# Substitutions in a nanobody against a PD(D/E)XK endonuclease domain-containing protein

A lone tryptophan, set on a helix beside two leucines, marks the binding site on the target, a PD(D/E)XK endonuclease domain-containing protein. The binder is a nanobody of 121 residues.

Target sequence, possibly one domain of the protein: MSYDPAIVGRYGKLVELWATDRYPLTLDYPVVDGLKFDASDEDGRPWDVKGSMVNGVRPTFKFWEDQHETLADADGGYALVWYRAEGREITVVSSRTVHARDLEITNWTNPGETHYRSHSQEAQISAERIRT

Starting nanobody: QVQLQESGGGLVQPGGSLRLSCAASGRIDGILEASWFRQAPGKEREFVAVATYRSDKTFYADSVQGRFTVSRDDAKNTVYLQMNSLKPEDTAVYYCAIFILEDGIRVYLYWGQGTQVTVSA

The two are predicted to dock like this:
Amino acid sequence: MSYDPAIVGRYGKLVELWATDRYPLTLDYPVVDGLKFDASDEDGRPWDVKGSMVNGVRPTFKFWEDQHETLADADGGYALVWYRAEGREITVVSSRTVHARDLEITNWTNPGETHYRSHSQEAQISAERIRT
Amino acid sequence: QVQLQESGGGLVQPGGSLRLSCAASGRIDGILEASWFRQAPGKEREFVAVATYRSDKTFYADSVQGRFTVSRDDAKNTVYLQMNSLKPEDTAVYYCAIFILEDGIRVYLYWGQGTQVTVSA
């Protein structure tokens, strides 16, 4: 497990710090089945933190099938954060947690050939749909 | 408004020690993570050390591992960098970078103004 300083100043970092303070998660970047996640819960289960910027045109969350299946098998999940951003600041609008096994994803598609994760399918789901 | 005041720099001989401080003042609910970076003349800013809030873990650049220790005093909203066994290559301006929670829903990244450390034989 290693710290990556290149993410300092990215909105995703601010979201991760907020979520792992708000929820009983530790930002320790666990590796499960060769896949890296953001955090662990109190039982050591893996969790990913995902943000959706609500000041975008159509806010979505992106998921990867290999990560989703691994989280579901490990009974881990996602911390989902809706936020506004400006400069070096985020403001959280809403958040929730959901276990991966409870999040039904049916629109998996292949990414482009040159995508760094071309071996895994992806899905984008409207942030509003997940709230329900 | 939050301000960061860095201190503790100066001139020291090789093998010596310095303790840097980065004190945050203003309206602060808490520090979520604090880091130290440095920039030597003619070089890019580089990571030195980080202290995480929830895990109480620290991480260090390879070049300072075993010589530097980062710590926190949450009551004073202050982060420290203890620098031992200093070498001329540690000469740089040192910056703290602090992620601050405000009002339970806002996270800010603040950079300090920098403090000079010079290690000279």

All structures and binding effects here come from computed models of the complex, not from measurement. Numbering runs sequentially along each chain and follows no antibody scheme.

In the starting model, the nanobody's third binding loop, CDR3, forms backbone hydrogen bonds with target Arg88, Ile90 and Val92, and lays side chains against target Leu14, Leu17 and Trp18. In CDR1, Glu33 makes a salt bridge with target Lys13, while CDR2 reaches target Tyr3 and the backbone around target Thr20. Each round alters the incumbent, meaning the best design so far.

Round 1. Does p.Arg54Phe with p.Ser55Lys improve binding, or is it a liability? Prediction: It is a serious liability, and the starting design stays. In CDR2, Arg54 hydrogen-bonds to the backbone of target Thr20, Asp21 and Tyr23, while Ser55 only grazes target Thr26. The variant cannot be placed reliably on the target. A phenylalanine side chain cannot donate those hydrogen bonds, a plausible cause, though Lys55 may contribute.

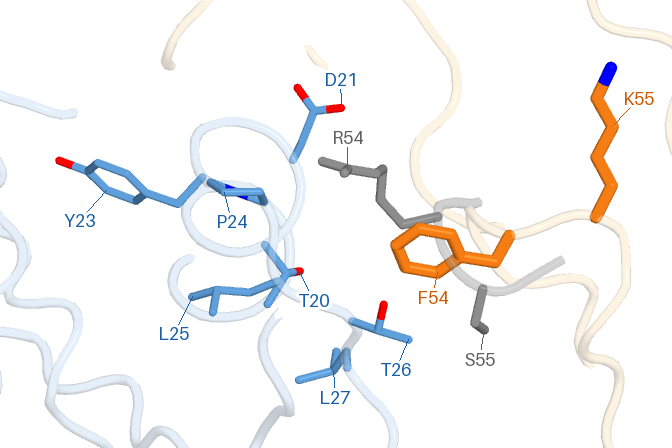
p.Arg54Phe and p.Ser55Lys are overlaid on the incumbent's pose, with old side chains gray, new ones orange, and target residues, including Thr20, Asp21 and Tyr23, blue. Dashes in these pictures mark polar contacts in a single prediction; the discussion ignores those that don't recur across predictions.

Round 2. Would I regret ordering p.Glu102Leu with p.Val107Thr? Prediction: Probably; binding gets much worse. Both lie in CDR3, where Glu102 has no lasting target contact. Binder Val107 nestles against target Leu14, Trp18 and Ile90 and pairs its backbone with Ile90. No dependable pose emerges, but threonine's hydroxyl seems a poor match for that greasy patch.

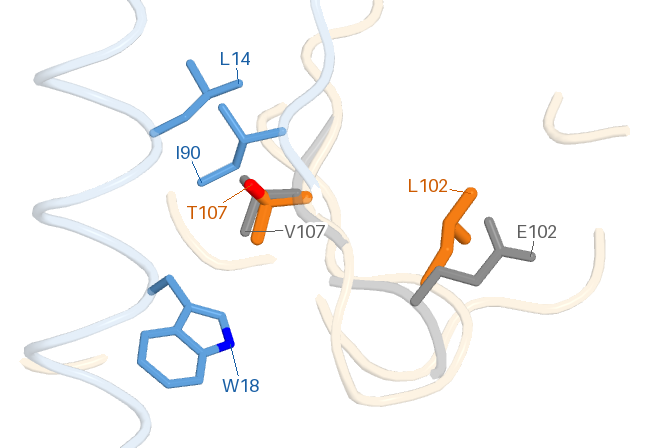
p.Val107Thr and p.Glu102Leu are overlaid on the incumbent's pose, with target Leu14, Trp18 and Ile90.

Round 3. Should p.Arg54Lys and p.Phe99Val go forward into affinity maturation? Prediction: Yes; they seem to boost binding, and the variant becomes the incumbent. Binder Lys54 keeps the hydrogen bonds to the backbone of target Thr20 and Tyr23 but lets go of Asp21. In CDR3, Val99 still touches target Leu14 and Leu17, giving up phenylalanine's contacts with Val8 and Lys13. These lost contacts do not explain the gain, and neither substitution can be credited alone.

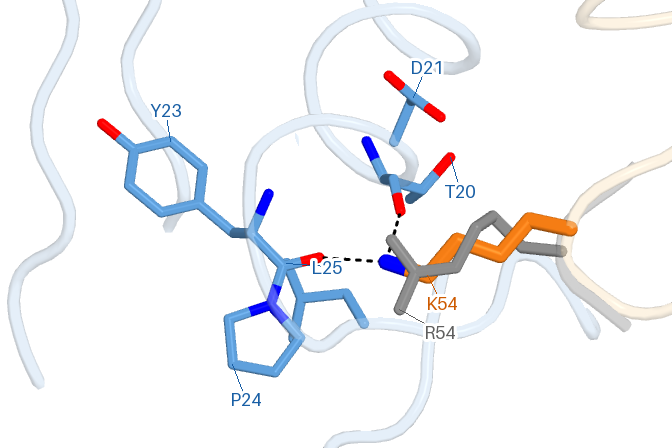
p.Arg54Lys is shown with target Thr20, Asp21 and Tyr23.

Round 4. For binding, is p.Val99Leu with p.Leu109Tyr an upgrade or a downgrade? Prediction: A steep downgrade. In the incumbent, Val99 rests on target Leu14 and Leu17, and Leu109, late in CDR3, shares a backbone hydrogen bond with target Arg88. Both replacements are larger and might crowd the loop, but the variant has no trustworthy pose in which to check this.

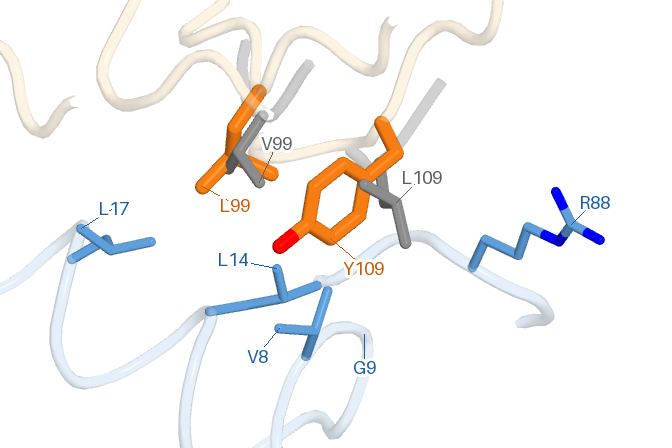
p.Leu109Tyr and p.Val99Leu appear with target Val8, Gly9, Leu14, Leu17 and Arg88.

Round 5. Does the variant with p.Val99Leu and p.Leu109Met bind less well than the incumbent? Prediction: Yes, far less well. The same contacts with target Leu14, Leu17 and Arg88 are at stake, and again the pose is unresolved. Binder Leu99 is common to both losses, but its size alone is an unlikely cause, since the larger phenylalanine fits in the starting design. Leucine's shape or the change at binder position 109 could be responsible.

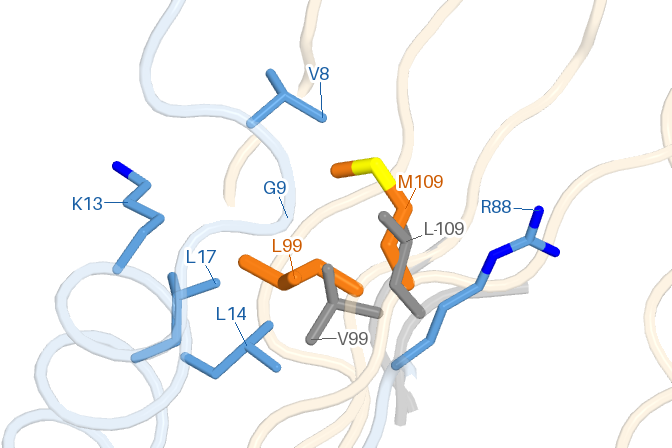
p.Val99Leu and p.Leu109Met are overlaid on the incumbent's pose, with target Val8, Leu14, Leu17 and Arg88.

Round 6. Tighter or looser binding after p.Lys54Tyr and p.Ile105Tyr? Prediction: Much looser. The variant, which finds no convincing placement, lacks the lysine amine that bonds to the backbone of target Thr20 and Tyr23. It also puts a bulky ring in CDR3 where Ile105 leans on target Thr91 and pairs backbones with Val92. The result echoes the aromatic substitution in round 1, although either tyrosine could do harm.

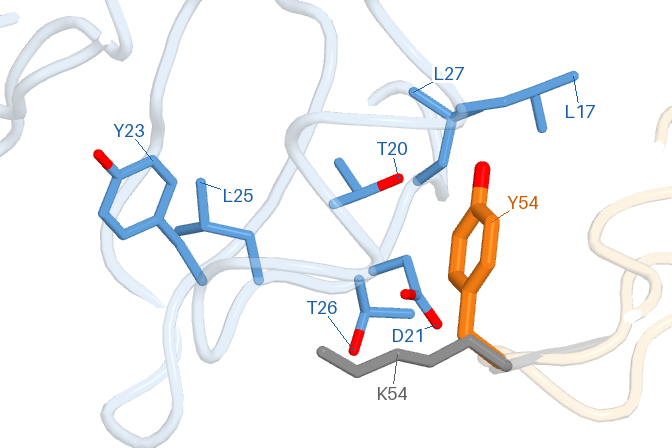
p.Lys54Tyr is overlaid on the incumbent's pose, with target Thr20, Asp21, Tyr23 and Leu25.

Round 7. Does p.Arg106Thr with p.Tyr108Arg improve binding, or is it a liability? Prediction: It improves binding, and both substitutions are carried forward. In CDR3, Arg106 lies against target Thr91, whereas Thr106 touches Glu89. Binder Tyr108 contacts target Arg88 and Glu89, and its replacement, Arg108, stays against Glu89 and adds a salt bridge to it. Moving the positive charge to a position where it pairs with this acid plausibly helps, though the two changes are not tested separately.

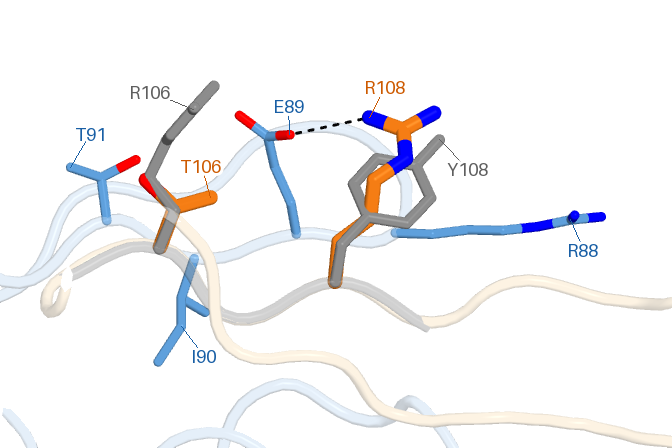
p.Arg106Thr and p.Tyr108Arg are shown with target Arg88, Glu89, Ile90 and Thr91.

Round 8. Would I regret ordering p.Thr106Asn with p.Val107Asn? Prediction: Probably; binding falls sharply. Binder Thr106 touches target Glu89, and Val107 sits among target Leu14, Trp18 and Ile90. The variant's contacts are unknown because its pose is uncertain. As in round 2, a likely cost is burying a polar group, here an amide, against a nonpolar surface.

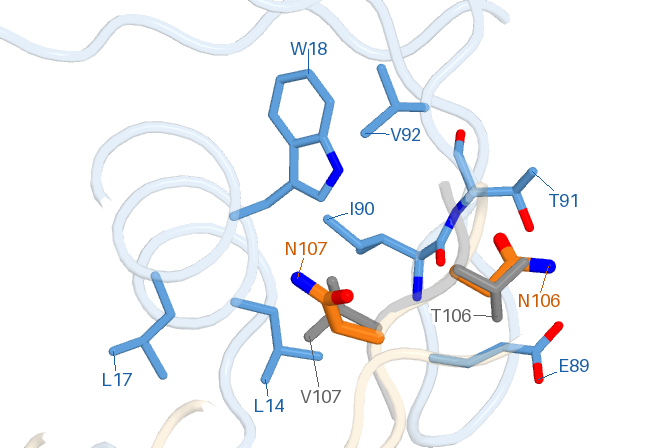
p.Val107Asn and p.Thr106Asn are overlaid on the incumbent's pose, with target Leu14, Trp18, Glu89 and Ile90.

Round 9. Should p.Val99Tyr and p.Ile105Thr go into affinity maturation? Prediction: Optional; binding seems unaffected, so the incumbent stays. Binder Tyr99 keeps contact with target Leu14 and Leu17, reaches Lys13 and hydrogen-bonds to the Gly9 backbone. Binder Thr105 holds the backbone bond with target Val92 but leaves Thr91. Elsewhere, binder Lys54 settles against target Thr20 and binder Thr106 bonds to target Thr91, while binder Val107 loses its packing with target Ile90. Gains and losses may cancel.

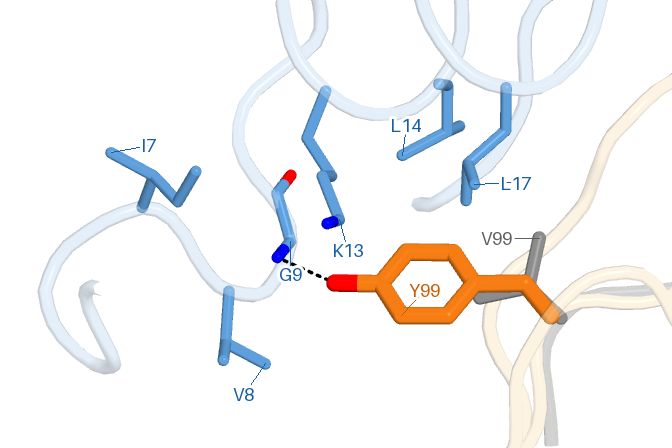
p.Val99Tyr is shown with target Gly9, Lys13, Leu14 and Leu17.

Round 10. Is p.Gly104Pro with p.Ile105Thr an upgrade or a downgrade for binding? Prediction: Neither; it is a sideways move and is not kept. In CDR3, Pro104 preserves glycine's backbone hydrogen bond to target Trp18, suggesting that the loop tolerates a stiffer residue. Binder Thr105 stays bonded to target Val92 and shifts its packing there from Thr91. Binder Lys54 gains contact with target Thr20, but binder Glu102 approaches the like charge of target Glu89.

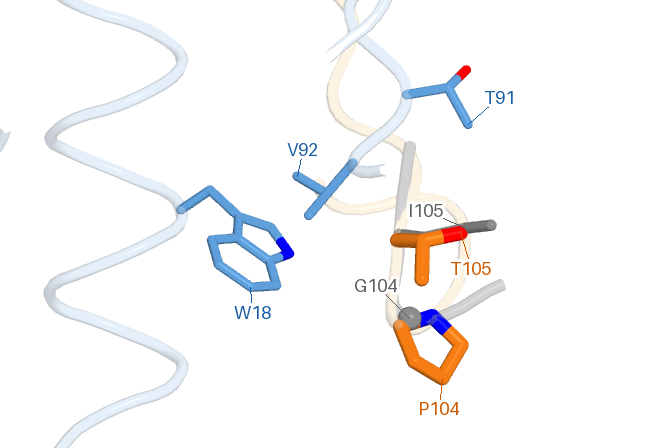
p.Ile105Thr and p.Gly104Pro appear with target Trp18, Thr91 and Val92.

Round 11. Does the variant with p.Ser35Arg and p.Ile105His bind less well than the incumbent? Prediction: No, about as well, and the incumbent remains. In CDR1, Ser35 hardly reaches target Val8, whereas Arg35 presses on Tyr3 and Val8 but nears the target's positive Lys13. Binder His105 loses target Thr91 while keeping the backbone bond with Val92. Binder Lys54 and Ser55 gain hydrogen bonds to the backbone of target Leu27, and Lys54 also touches target Thr20. Repulsion and lost packing may offset these additions.

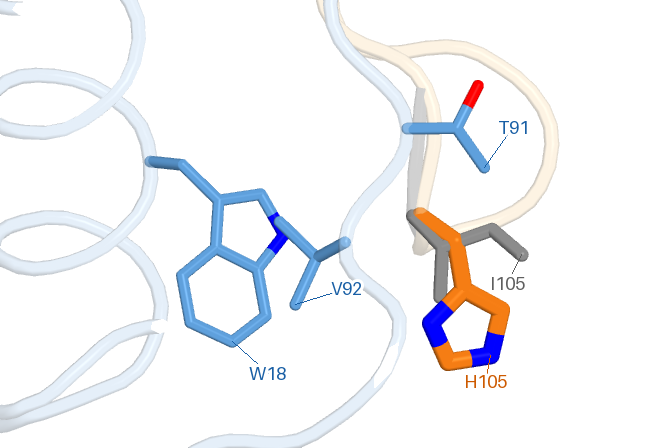
p.Ile105His is shown with target Trp18, Thr91 and Val92.

Round 12. Tighter or looser binding after p.Lys54Leu and p.Leu109Tyr? Prediction: Far looser. The incumbent's Lys54 bonds to the backbone of target Thr20, Tyr23 and Leu25, whereas Leu54 merely rests against Thr20 and Asp21. Binder Tyr109 retains contact with target Gly9 and the backbone bond with Arg88, trading Val8 for packing against Leu14 and Arg88. The missing hydrogen bonds offer one explanation, but Tyr109 also features in round 4's loss.

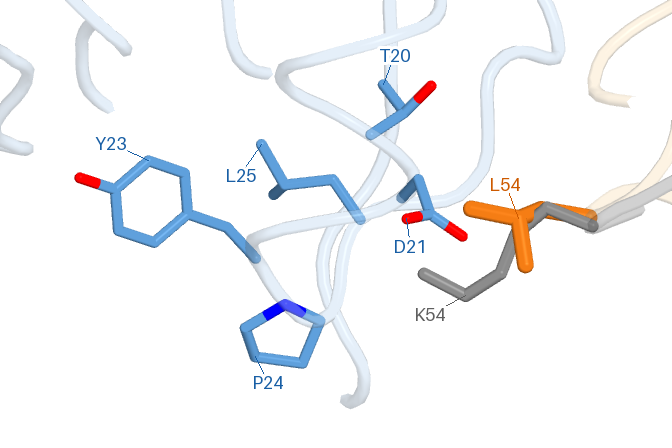
p.Lys54Leu is shown with target Thr20, Asp21, Tyr23 and Leu25.

Round 13. Does p.Leu101Phe with p.Gly104Ser improve binding, or is it a liability? Prediction: It is a liability. In CDR3, Leu101 only brushes target Trp18 and Asp21, while Phe101 packs against both. Binder Ser104 maintains the backbone bond to target Trp18, and binder Lys54 adds contact with target Thr20 and Asp21. The contacts do not account for the decline, so touching more of the target is no guarantee of a better prediction.

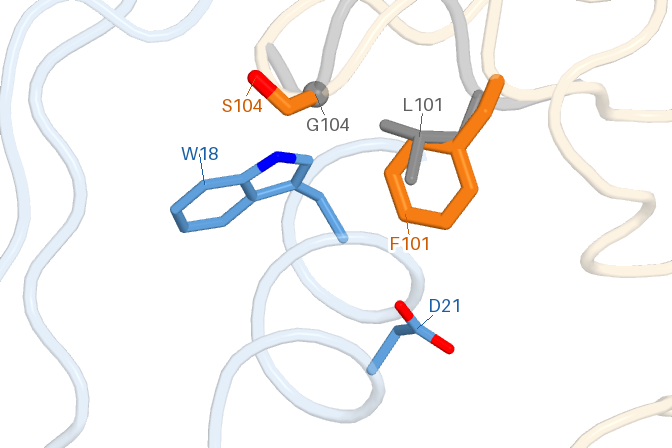
p.Leu101Phe and p.Gly104Ser appear with target Trp18 and Asp21.

Round 14. Would I regret ordering p.Lys54Trp with p.Ile105Ala? Prediction: Probably; binding gets worse. Binder Trp54 lies against target Thr26 and Leu27, giving up lysine's bonds to Thr20, Tyr23 and Leu25. Binder Ala105 still pairs with the backbone of target Val92 but no longer covers Thr91, which gains a hydrogen bond from binder Thr106. Packing again appears to be a poor exchange for lysine's bonds, though alanine may share the blame.

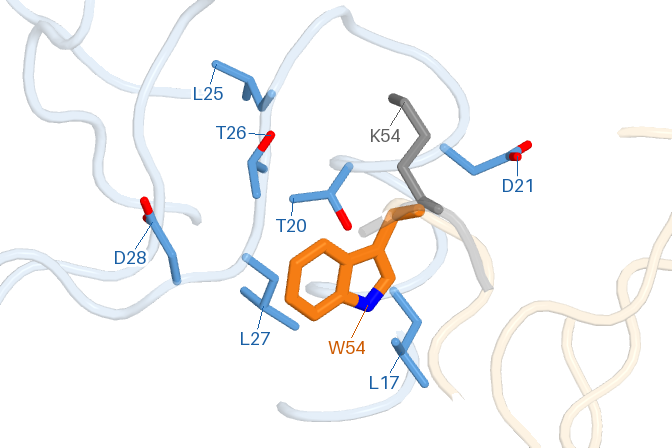
p.Lys54Trp is shown with target Thr20, Leu25, Thr26 and Leu27.

Round 15. Should p.Thr52Ser and p.Arg108Lys go into affinity maturation? Prediction: Optional; binding seems unchanged, and the incumbent holds. In CDR2, Thr52 skims target Leu17, and Ser52 makes no persistent contact. Binder Lys108 reproduces arginine's packing and salt bridge with target Glu89, which suggests that either positive side chain can serve.

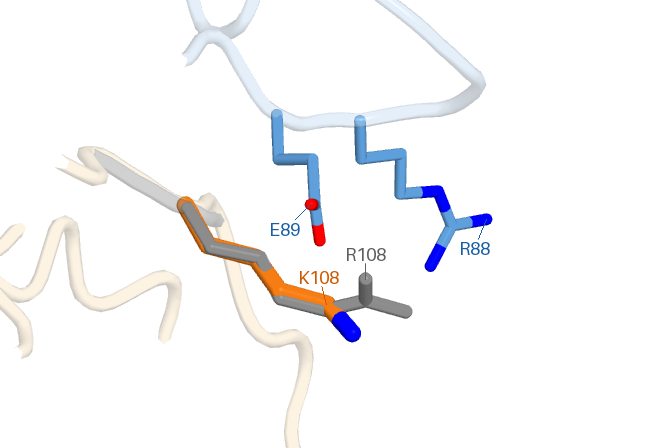
p.Arg108Lys is shown with target Arg88 and Glu89.

The best design overall comes from round 7. It carries p.Arg54Lys, p.Phe99Val, p.Arg106Thr and p.Tyr108Arg, has a confidently modelled interface, and is predicted to bind far better than the start.

Final nanobody: QVQLQESGGGLVQPGGSLRLSCAASGRIDGILEASWFRQAPGKEREFVAVATYKSDKTFYADSVQGRFTVSRDDAKNTVYLQMNSLKPEDTAVYYCAIVILEDGITVRLYWGQGTQVTVSA

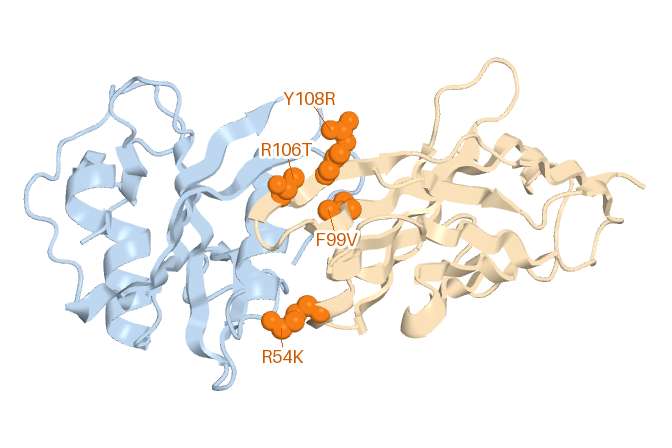
The whole final complex shows the target in pale blue and the binder in pale orange, with side chains that differ from the start as orange spheres.

What does this target want from a binder? The predictions favor a CDR3 whose backbone at positions 105, 107 and 109 pairs with target Val92, Ile90 and Arg88. Along that loop, they favor nonpolar Val107 against target Leu14, Trp18 and Ile90, and arginine or lysine at 108, alongside Thr106, facing target Glu89. Binder position 99 suits valine against target Leu14 and Leu17, with tyrosine tolerated, and position 54 suits a long, positive hydrogen-bond donor such as lysine. Binder Leu32, Glu33, Phe37, Phe47, Val50 and Phe59 complete the interface but are never varied.

The predictions leave room for proline at binder position 104 and threonine or histidine at 105. They discourage aromatic or purely hydrophobic residues at 54, polar residues at 107, leucine at 99, tyrosine or methionine at 109, and Phe101 combined with Ser104. Because every round changes two residues, each single-position preference remains an inference.